# Design review: a minibinder against a DUF2513 protein

The target is a DUF2513 domain-containing protein from Phascolarctobacterium.

Target sequence: MKLNIDCVRDVMLWVEAITTPSQLASYVNTDAVDSDDGFLYINADDRPMPNAAQKKLLEKYSNETLVYHLHYCIEAKLLTEFDSPDGNIIVIKDLTPLGHDFIGNIREAQNYSPAKAIAKKAGVETVNAFIDIGKEVAKIAIAKALMG

Starting binder sequence: SRKKRIGKKTNKQAKKLDKKVKAGKANEVAGEINFLLQFGASLGIRVAKKKGREDYRKIFKEVYEIVDAKPLDPFVANEKLKKVIKSIMELLA

In silico complex, binder last:
């Protein structure tokens, strides 16, 4: 597929707008979703993916184009990937320093805010609670998945 | 099966994150933990719905809504999650 520089920029800006110390960016490959697994890609309101942020990208680019450019950004080391339990979901942790440099000329840096500093401190206590719930939610989900 | 592979990989990721938390590095993996909660809750909603367990579905939906809040306030989310933990433990008992 031909590289689209505008798509690279839009993907990078999308990741920057979503990601925080406590929030990853996720993109559901809509061509990989089938009827049996479609539920795994819905929000808590039982609505199908994509989420609102992903929908904005799909207004400008096809799913195939967005998947290609997300993988390009990861391989070019502009983005850091989290190894998703589901291969149909591309999960991005953050921009790399190189990724920030790449989009730095596009806009002024908004790297630090008091809200992010406060969220980082509170993240330690929140992460402890997330660990406890994560273990129980994972146990229940795994047990139910294994039961069929 | 695909569900079994997803469950196994989720557990592996949770073990890695637990090691980081026990090492005092919880702040370095906050986003990963939040994603696994969102993913696990979504999986739980699906499984509970298929099995007709509305009690579990409501709890998993509540977890998802807490961790998917926009904006996410970690202090508010933590207090809400503590209450949900009590509900989960009651269902497992």
């Amino acid at each position: 597929m031909k590289l689209n520089i505008d798509c690279v920029r839009d993907v990078m800006l999308w990741v920057e707008a979503i990601t925080t110390p406590s929030q990853l960016a996720s993109y559901v490959n809509t061509d990989a979703v089938d009827s049996d697994d479609g539920f795994l890609y819905i929000n808590a309101d039982d609505r199908p993916m994509p989420n609102a942020a992903q929908k904005k990208l799909l207004e400008k680019y096809s799913n195939e184009t967005l998947v290609y450019h997300l993988h390009y950004c990861i391989e070019a080391k502009l983005l850091t990937e989290f190894d998703s339990p589901d291969g149909n979901i591309i999960v991005i942790k953050d921009l790399t320093p190189l990724g920030h440099d790449f989009i730095g000329n596009i806009r002024e840096a908004q790297n630090y805010s008091p809200a992010k500093a406060i969220a980082k401190k509170a993240g330690v206590e929140t992460v402890n609670a997330f660990i406890d719930i994560g273990k129980e939610v994972a146990k229940i989900a795994i047990a139910k998945a294994l039961m069929g | 099966s695909r569900k079994k592979r997803i469950g196994k990989k989720t557990n592996k990721q949770a073990k890695k994150l637990d090691k980081k938390v026990k090492a005092g590095k919880a702040n370095e993996v906050a986003g990963e933990i939040n994603f696994l909660l969102q993913f696990g809750a979504s999986l739980g909603i699906r499984v509970a719905k298929k099995k007709g367990r509305e009690d579990y579905r409501k709890i998993f939906k509540e977890v998802y809504e807490i961790v998917d809040a926009k904006p996410l306030d970690p202090f508010v989310a933590n207090e809400k999650l503590k209450k949900v933990i009590k509900s989960i433990m009651e269902l497992l008992a």

Every structure and binding effect described here is predicted, not measured.

## Helices 1 and 2 and the target's loops

The first mutant is R2Y+G31S, and computed against the starting design it is negative for binding. Binder Arg2, in helix 1, forms salt bridges with target Asp37 and Asp86, while binder Gly31, in helix 2, makes a backbone-to-backbone hydrogen bond with target Pro21. The mutant cannot be placed reliably on the target. Tyrosine gives up the positive charge and serine may crowd a close backbone approach, so either could be responsible. The starting sequence remains the working design.

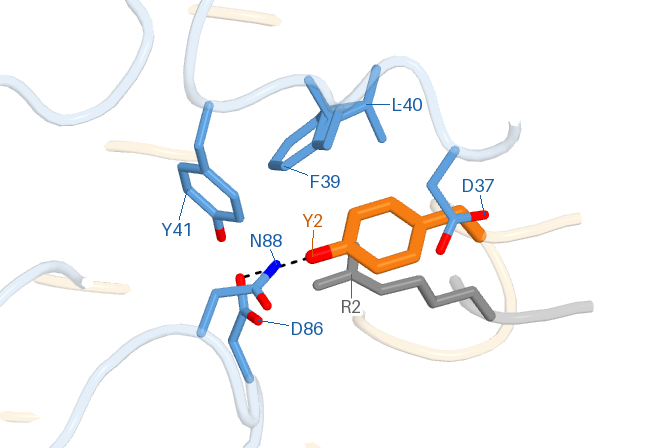
R2Y, with the old side chain in gray, the new one in orange, and target residues including Asp37, Phe39 and Asp86 in blue. In every panel, a dashed line is a polar contact in that particular model; only those that persist from model to model count as bonds in the text.

The next change is L37F+R46Q, and the predicted verdict is strongly destabilizing. In helix 2, binder Leu37 rests against target Phe130, Ile133 and Gly134, and binder Arg46 against target Asp36, Phe39 and Leu40. No dependable complex emerges for the mutant. Phenylalanine may be too bulky for the leucine's place, and glutamine removes a charge near an aspartate, but the effects cannot be separated.

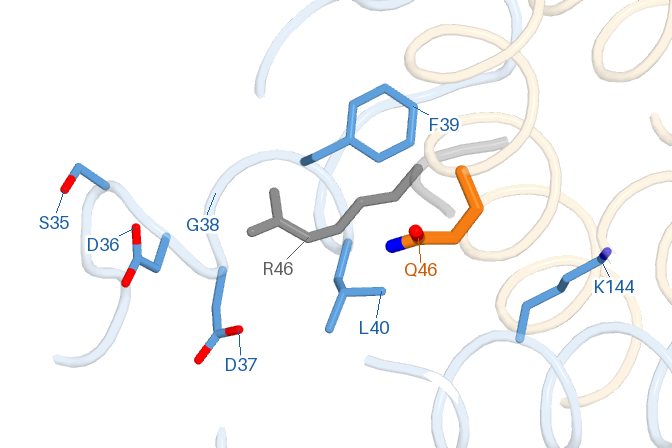
R46Q, laid onto the earlier design's pose, near target Asp36, Phe39 and Leu40.

After K16E+S42G, the predicted affinity for the target is higher, and this mutant becomes the working design. Binder position 16, in helix 1, has no lasting target contact as either lysine or glutamate. In helix 2, Ser42 only grazes target Leu40, and Gly42 grazes target Leu40 and Ile42. Elsewhere, binder Gln13 moves its packing from target Phe82 to Pro85, binder Glu32 stops packing against target Lys93 but keeps the salt bridge, and binder Asn34 loses its hydrogen bond to the backbone of target Ser22. Glycine may leave more room for the target loop, but the contacts do not clearly explain the gain, and neither mutation can be credited alone.

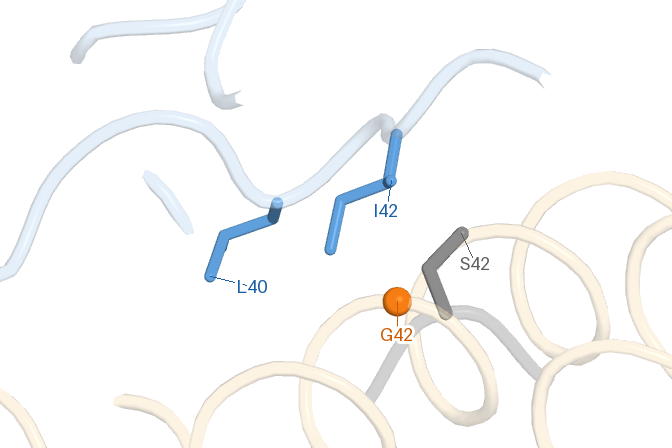
S42G beside target Leu40 and Ile42.

Computed against this new working design, N34D+F35W is strongly negative for binding. Binder Asn34 brushes target Ser22, Gln23 and Phe130, whereas binder Phe35 sits among target Leu24, Phe82, Pro85 and Val91. The mutant's position on the target is uncertain. A hydrophobic patch that suits phenylalanine may lack room for tryptophan, although the added charge at position 34 could also contribute.

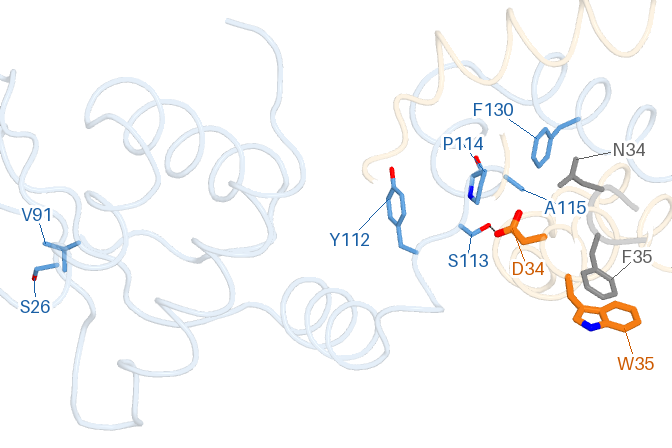
N34D+F35W, with target residues including Ser26, Val91 and Phe130.

## The end of helix 2 and helix 3

For R46N, the predicted verdict is neutral for binding. Binder Arg46 now lies against target Ile42, and asparagine keeps that contact while adding target Phe39. Binder Asn34 and Leu36 gain packing on target Phe130 and Phe82, respectively, while the salt bridge from binder Arg57 to target Asp46 disappears. A long, positive side chain seems unnecessary at position 46 in this pose. With no advantage, the mutation is not carried forward.

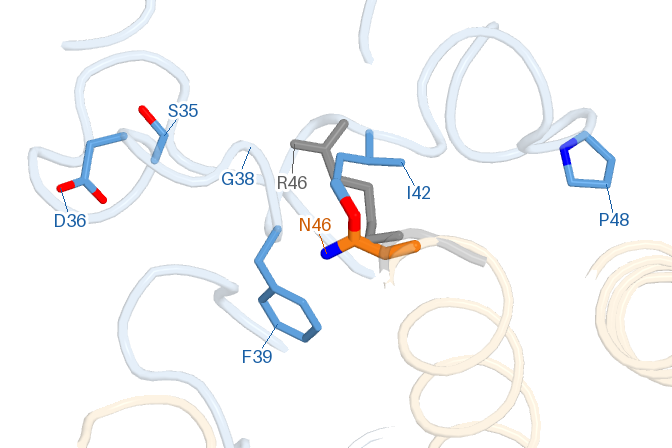
R46N, with target residues including Asp36, Phe39 and Ile42.

After Y56M, the modelled affinity is much lower. Binder Tyr56, in helix 3, leans on target Lys144, and with methionine there no convincing bound arrangement is found. An aromatic ring offers a lysine a broad, flat surface that a flexible methionine may not replace. The ring might also help hold the binder's own helices in place.

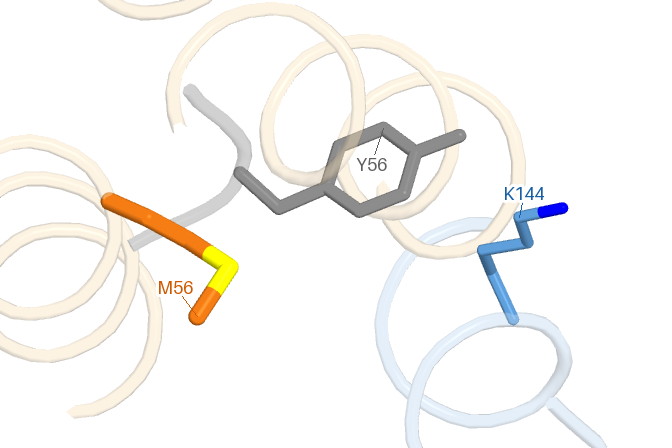
Y56M, laid onto the earlier design's pose, beside target Lys144.

The pair R46N+Y56K computes as negative for binding relative to the working design. Binder Asn46 only skims target Ile42, and Lys56 has no persistent partner where tyrosine met target Lys144. The binder shifts, bringing its Lys20 near the like charge of target Lys93. Binder Glu32 regains packing on that lysine, but binder Lys3, Gln13 and Val21 lose theirs on target Asp37, Pro85 and Ile131, respectively. Since R46N alone is neutral, losing the tyrosine is the likelier cause, in keeping with Y56M.

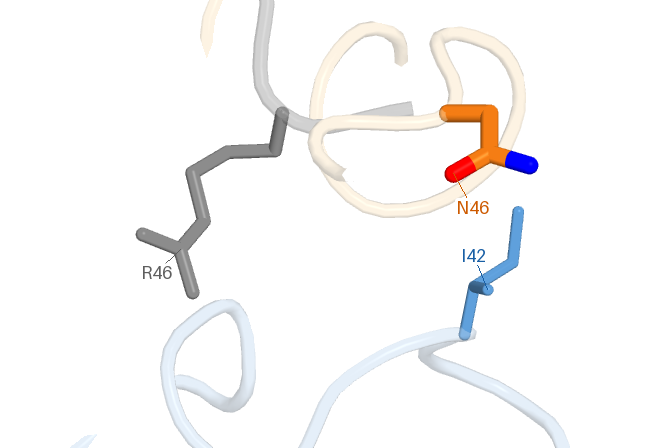
R46N beside target Ile42, with the old binder laid onto the new pose.

With R46N+D68E, the predicted verdict is strongly destabilizing. In the working design, Arg46 meets target Ile42, and Asp68, in helix 3, makes no regular contact with the target. The mutant yields no trustworthy pose. The neutral result for R46N points to D68E or to the combination, but the contacts do not explain why so conservative a change costs so much.

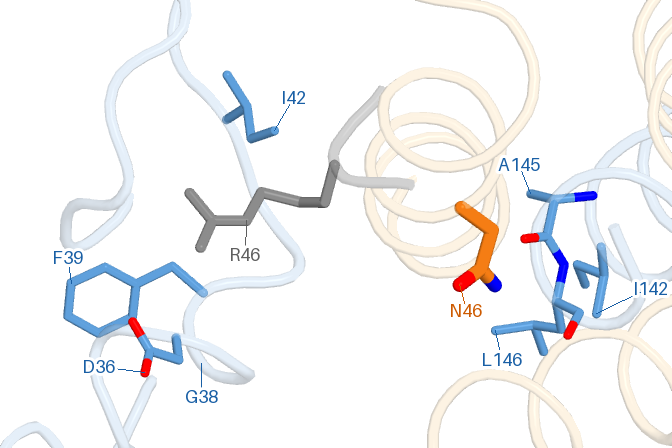
R46N, laid onto the earlier design's pose, with target residues including Asp36, Phe39 and Ile42.

## The face of helix 2 and helix 4

After E32M, the expected affinity is far lower. Binder Glu32 lies against target Phe82 and forms a salt bridge with target Lys93, both on strands. The methionine mutant has no well-defined placement. Methionine could in principle still cover the aromatic ring but cannot pair with the lysine, which suggests that the negative charge matters here.

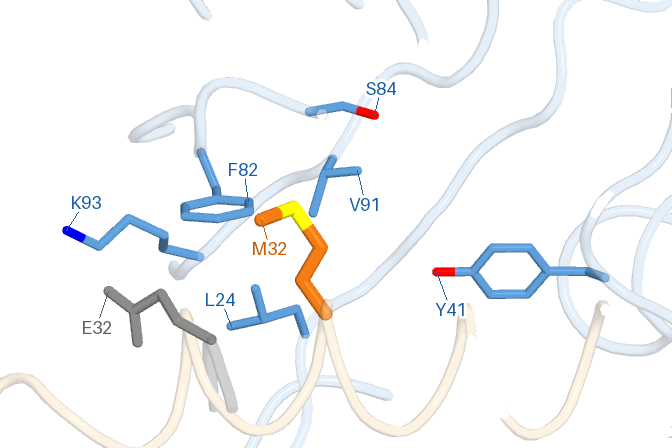
E32M, laid onto the earlier design's pose, near target Phe82, Val91 and Lys93.

Computed against the working design, I33D+N34E is strongly negative for binding. Binder Ile33 makes a hydrophobic contact with target Ile131, and binder Asn34 lightly touches target Ser22, Gln23 and Phe130. The prediction does not settle on a complex for the mutant. Adjacent carboxylates are probably costly to strip of water against a partly nonpolar surface. Both mutants with an acid at position 34 fare badly, though each carries another mutation that could account for it.

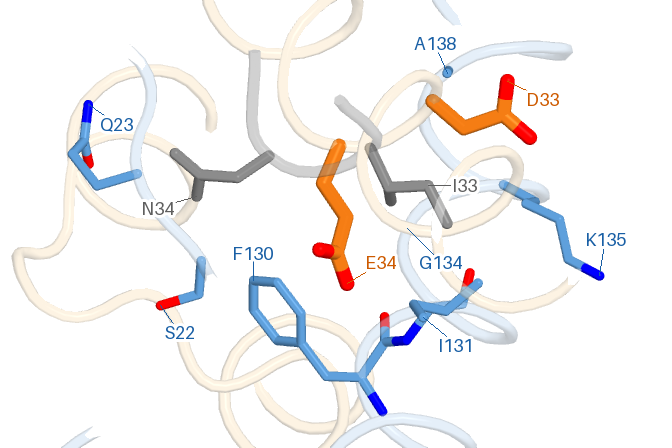
I33D+N34E, laid onto the earlier design's pose, near target Ser22, Gln23, Phe130 and Ile131.

The change G42K+I85M is predicted to be strongly destabilizing. Binder Gly42 sits just within reach of target Leu40 and Ile42, and binder Ile85, in helix 4, rests on target Ile133. The mutant's contacts cannot be read with confidence. Lysine may crowd the target loop, or methionine may fit less well than the branched isoleucine; neither is tested alone.

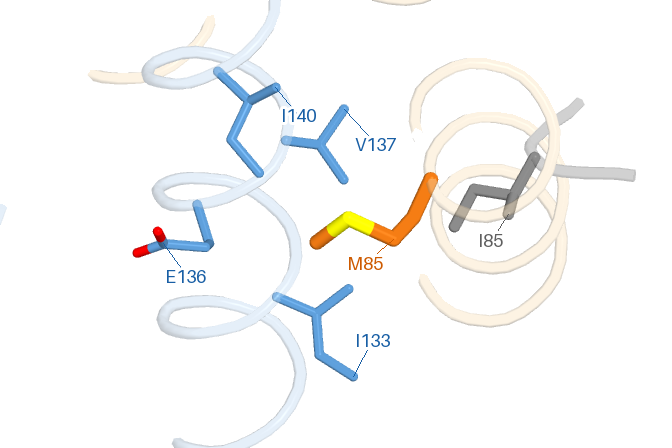
I85M, with target Ile133, Glu136, Val137 and Ile140.

## Helix 1 and the loop around target Pro85

After K9S, the computed affinity is much lower. Binder Lys9 forms a salt bridge with target Asp83, donates a hydrogen bond to the backbone of target Ser84, and lies along target Pro85. The serine mutant finds no reliable pose. Being short and uncharged, serine probably cannot supply either the reach or the charge pairing that holds this loop.

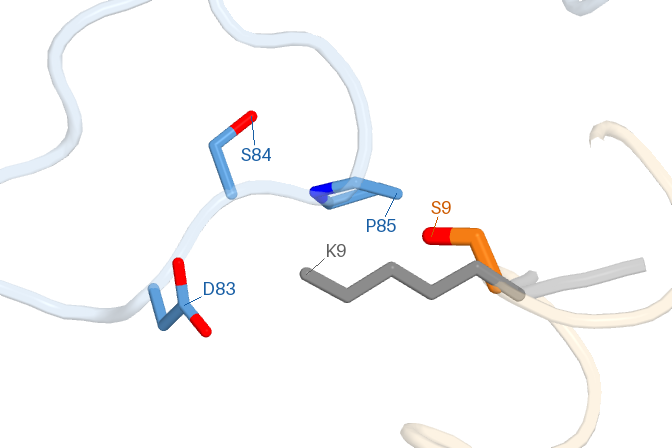
K9S beside target Asp83, Ser84 and Pro85.

Computed against the working design, Q13L is strongly positive for binding, and it is carried forward. Binder Gln13 hydrogen-bonds to the backbone of target Asp83 and touches target Pro85. Leucine gives up the hydrogen bond and keeps the proline contact, and the binder shifts on the target. Binder Arg2 gains packing on target Asp37, binder Lys3 trades its contact with that residue for a hydrogen bond to the backbone of target Asp36, and the backbone of binder Glu28 bonds to target Lys93. Binder Val21 and Asn78 part from target Ile131 and Ala129.

A nonpolar, helix-favoring leucine plausibly suits the proline ring better than an amide does. The gain belongs to this single mutation, but it may arise as much from the new pose as from the local contact.

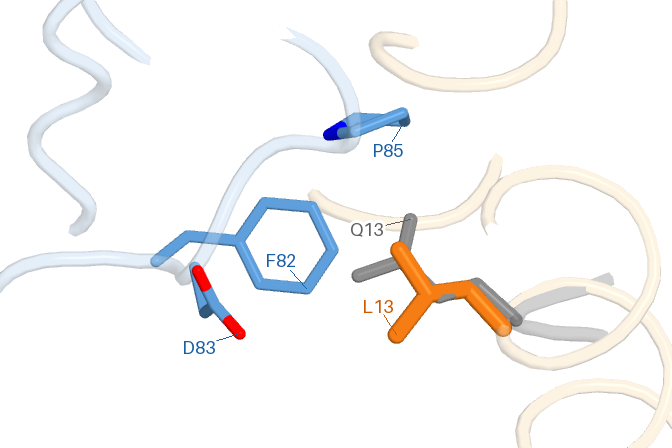
Q13L beside target Phe82, Asp83 and Pro85.

## The binder's N-terminus and target Asp36 and Asp37

For K3L+I66E, the predicted verdict is neutral against the working design, which now includes Leu13. Binder Leu3 packs against target Asp37 in place of the lysine's hydrogen bond to the backbone of target Asp36. Position 66, in helix 3, has no sustained target contact before or after. Binder Lys49 gains a salt bridge with target Asp46, while binder Ile6 loses packing on target Asp86, and binder Leu43 and Arg46 lose theirs on target Phe39. These changes may offset one another, and neither mutation is kept.

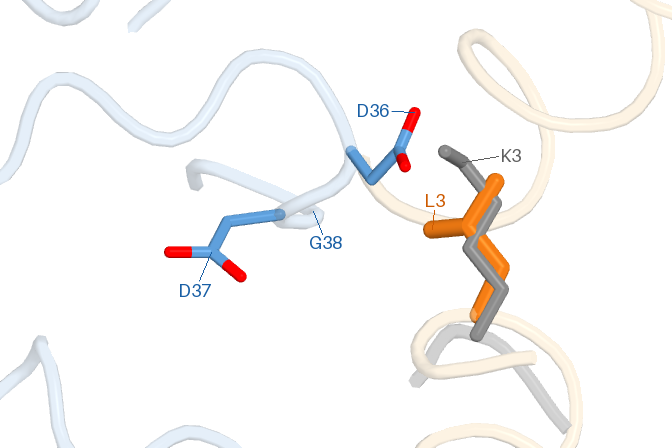
K3L beside target Asp36, Asp37 and Gly38.

After K3Q, the predicted affinity is about the same, and the working design is unchanged. Glutamine loses the lysine's hydrogen bond and makes only glancing contact with target Asp36 and Asp37. Also lost are the bond from binder Glu28 to target Lys93, the packing of binder Phe35 on target Ser84, and the salt bridge from binder Arg57 to target Asp46. Together with the previous mutant, this suggests that position 3 does not need a positive charge.

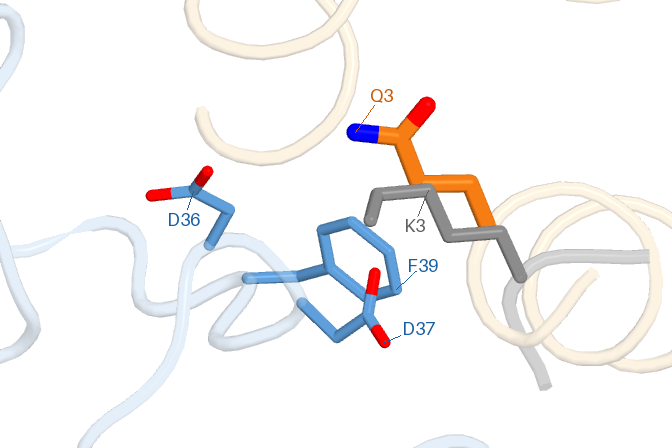
K3Q beside target Asp36, Asp37 and Phe39.

## The interface as a whole

The best design carries Q13L+K16E+S42G. It is predicted to bind far better than the starting design, and its interface is modelled with confidence.

Final binder sequence: SRKKRIGKKTNKLAKELDKKVKAGKANEVAGEINFLLQFGAGLGIRVAKKKGREDYRKIFKEVYEIVDAKPLDPFVANEKLKKVIKSIMELLA

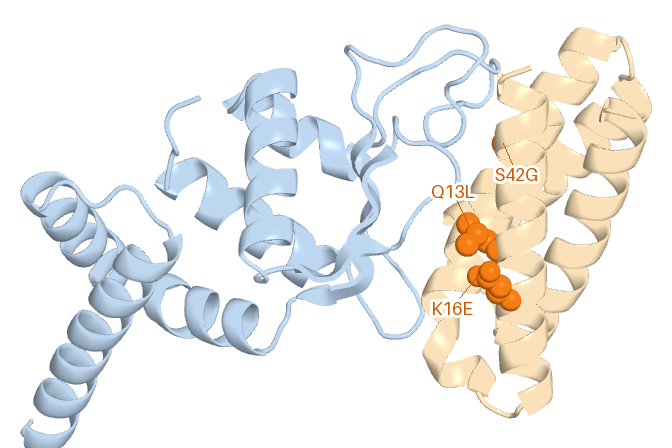
The whole final complex, with the target in pale blue, the binder in pale orange, and the side chains that differ from the start as orange spheres.

The predictions favor a binder that covers target Pro85 with nonpolar side chains and pairs with the charges nearby. Binder Ile6, Lys9, Thr10, Leu13, Leu36 and Phe39 all meet that proline in the final complex. Single mutations give the clearest support for leucine at position 13, a long positive side chain at 9 facing target Asp83, and a negative one at 32 facing target Lys93.

Paired mutations give weaker support for keeping binder Phe35 against target Leu24, Phe82 and Val91, binder Arg2 by target Asp37 and Asp86, and glycine at binder positions 31 and 42. Position 3 is tolerant, and the salt bridge from binder Arg57 appears dispensable. Position 46 accepts asparagine, but that result precedes the final pose, in which Arg46 forms a salt bridge with target Asp36.

The earlier pose also favors tyrosine at binder position 56 and, less certainly, the original hydrophobic residues at 33, 37 and 85. None is among the final interface contacts, so keeping them is a precaution. The predictions argue against removing the charge at 9 or 32 or replacing Tyr56 with a flexible chain and, more tentatively, against acids at 33 and 34 or added bulk at 31, 35, 37 and 42.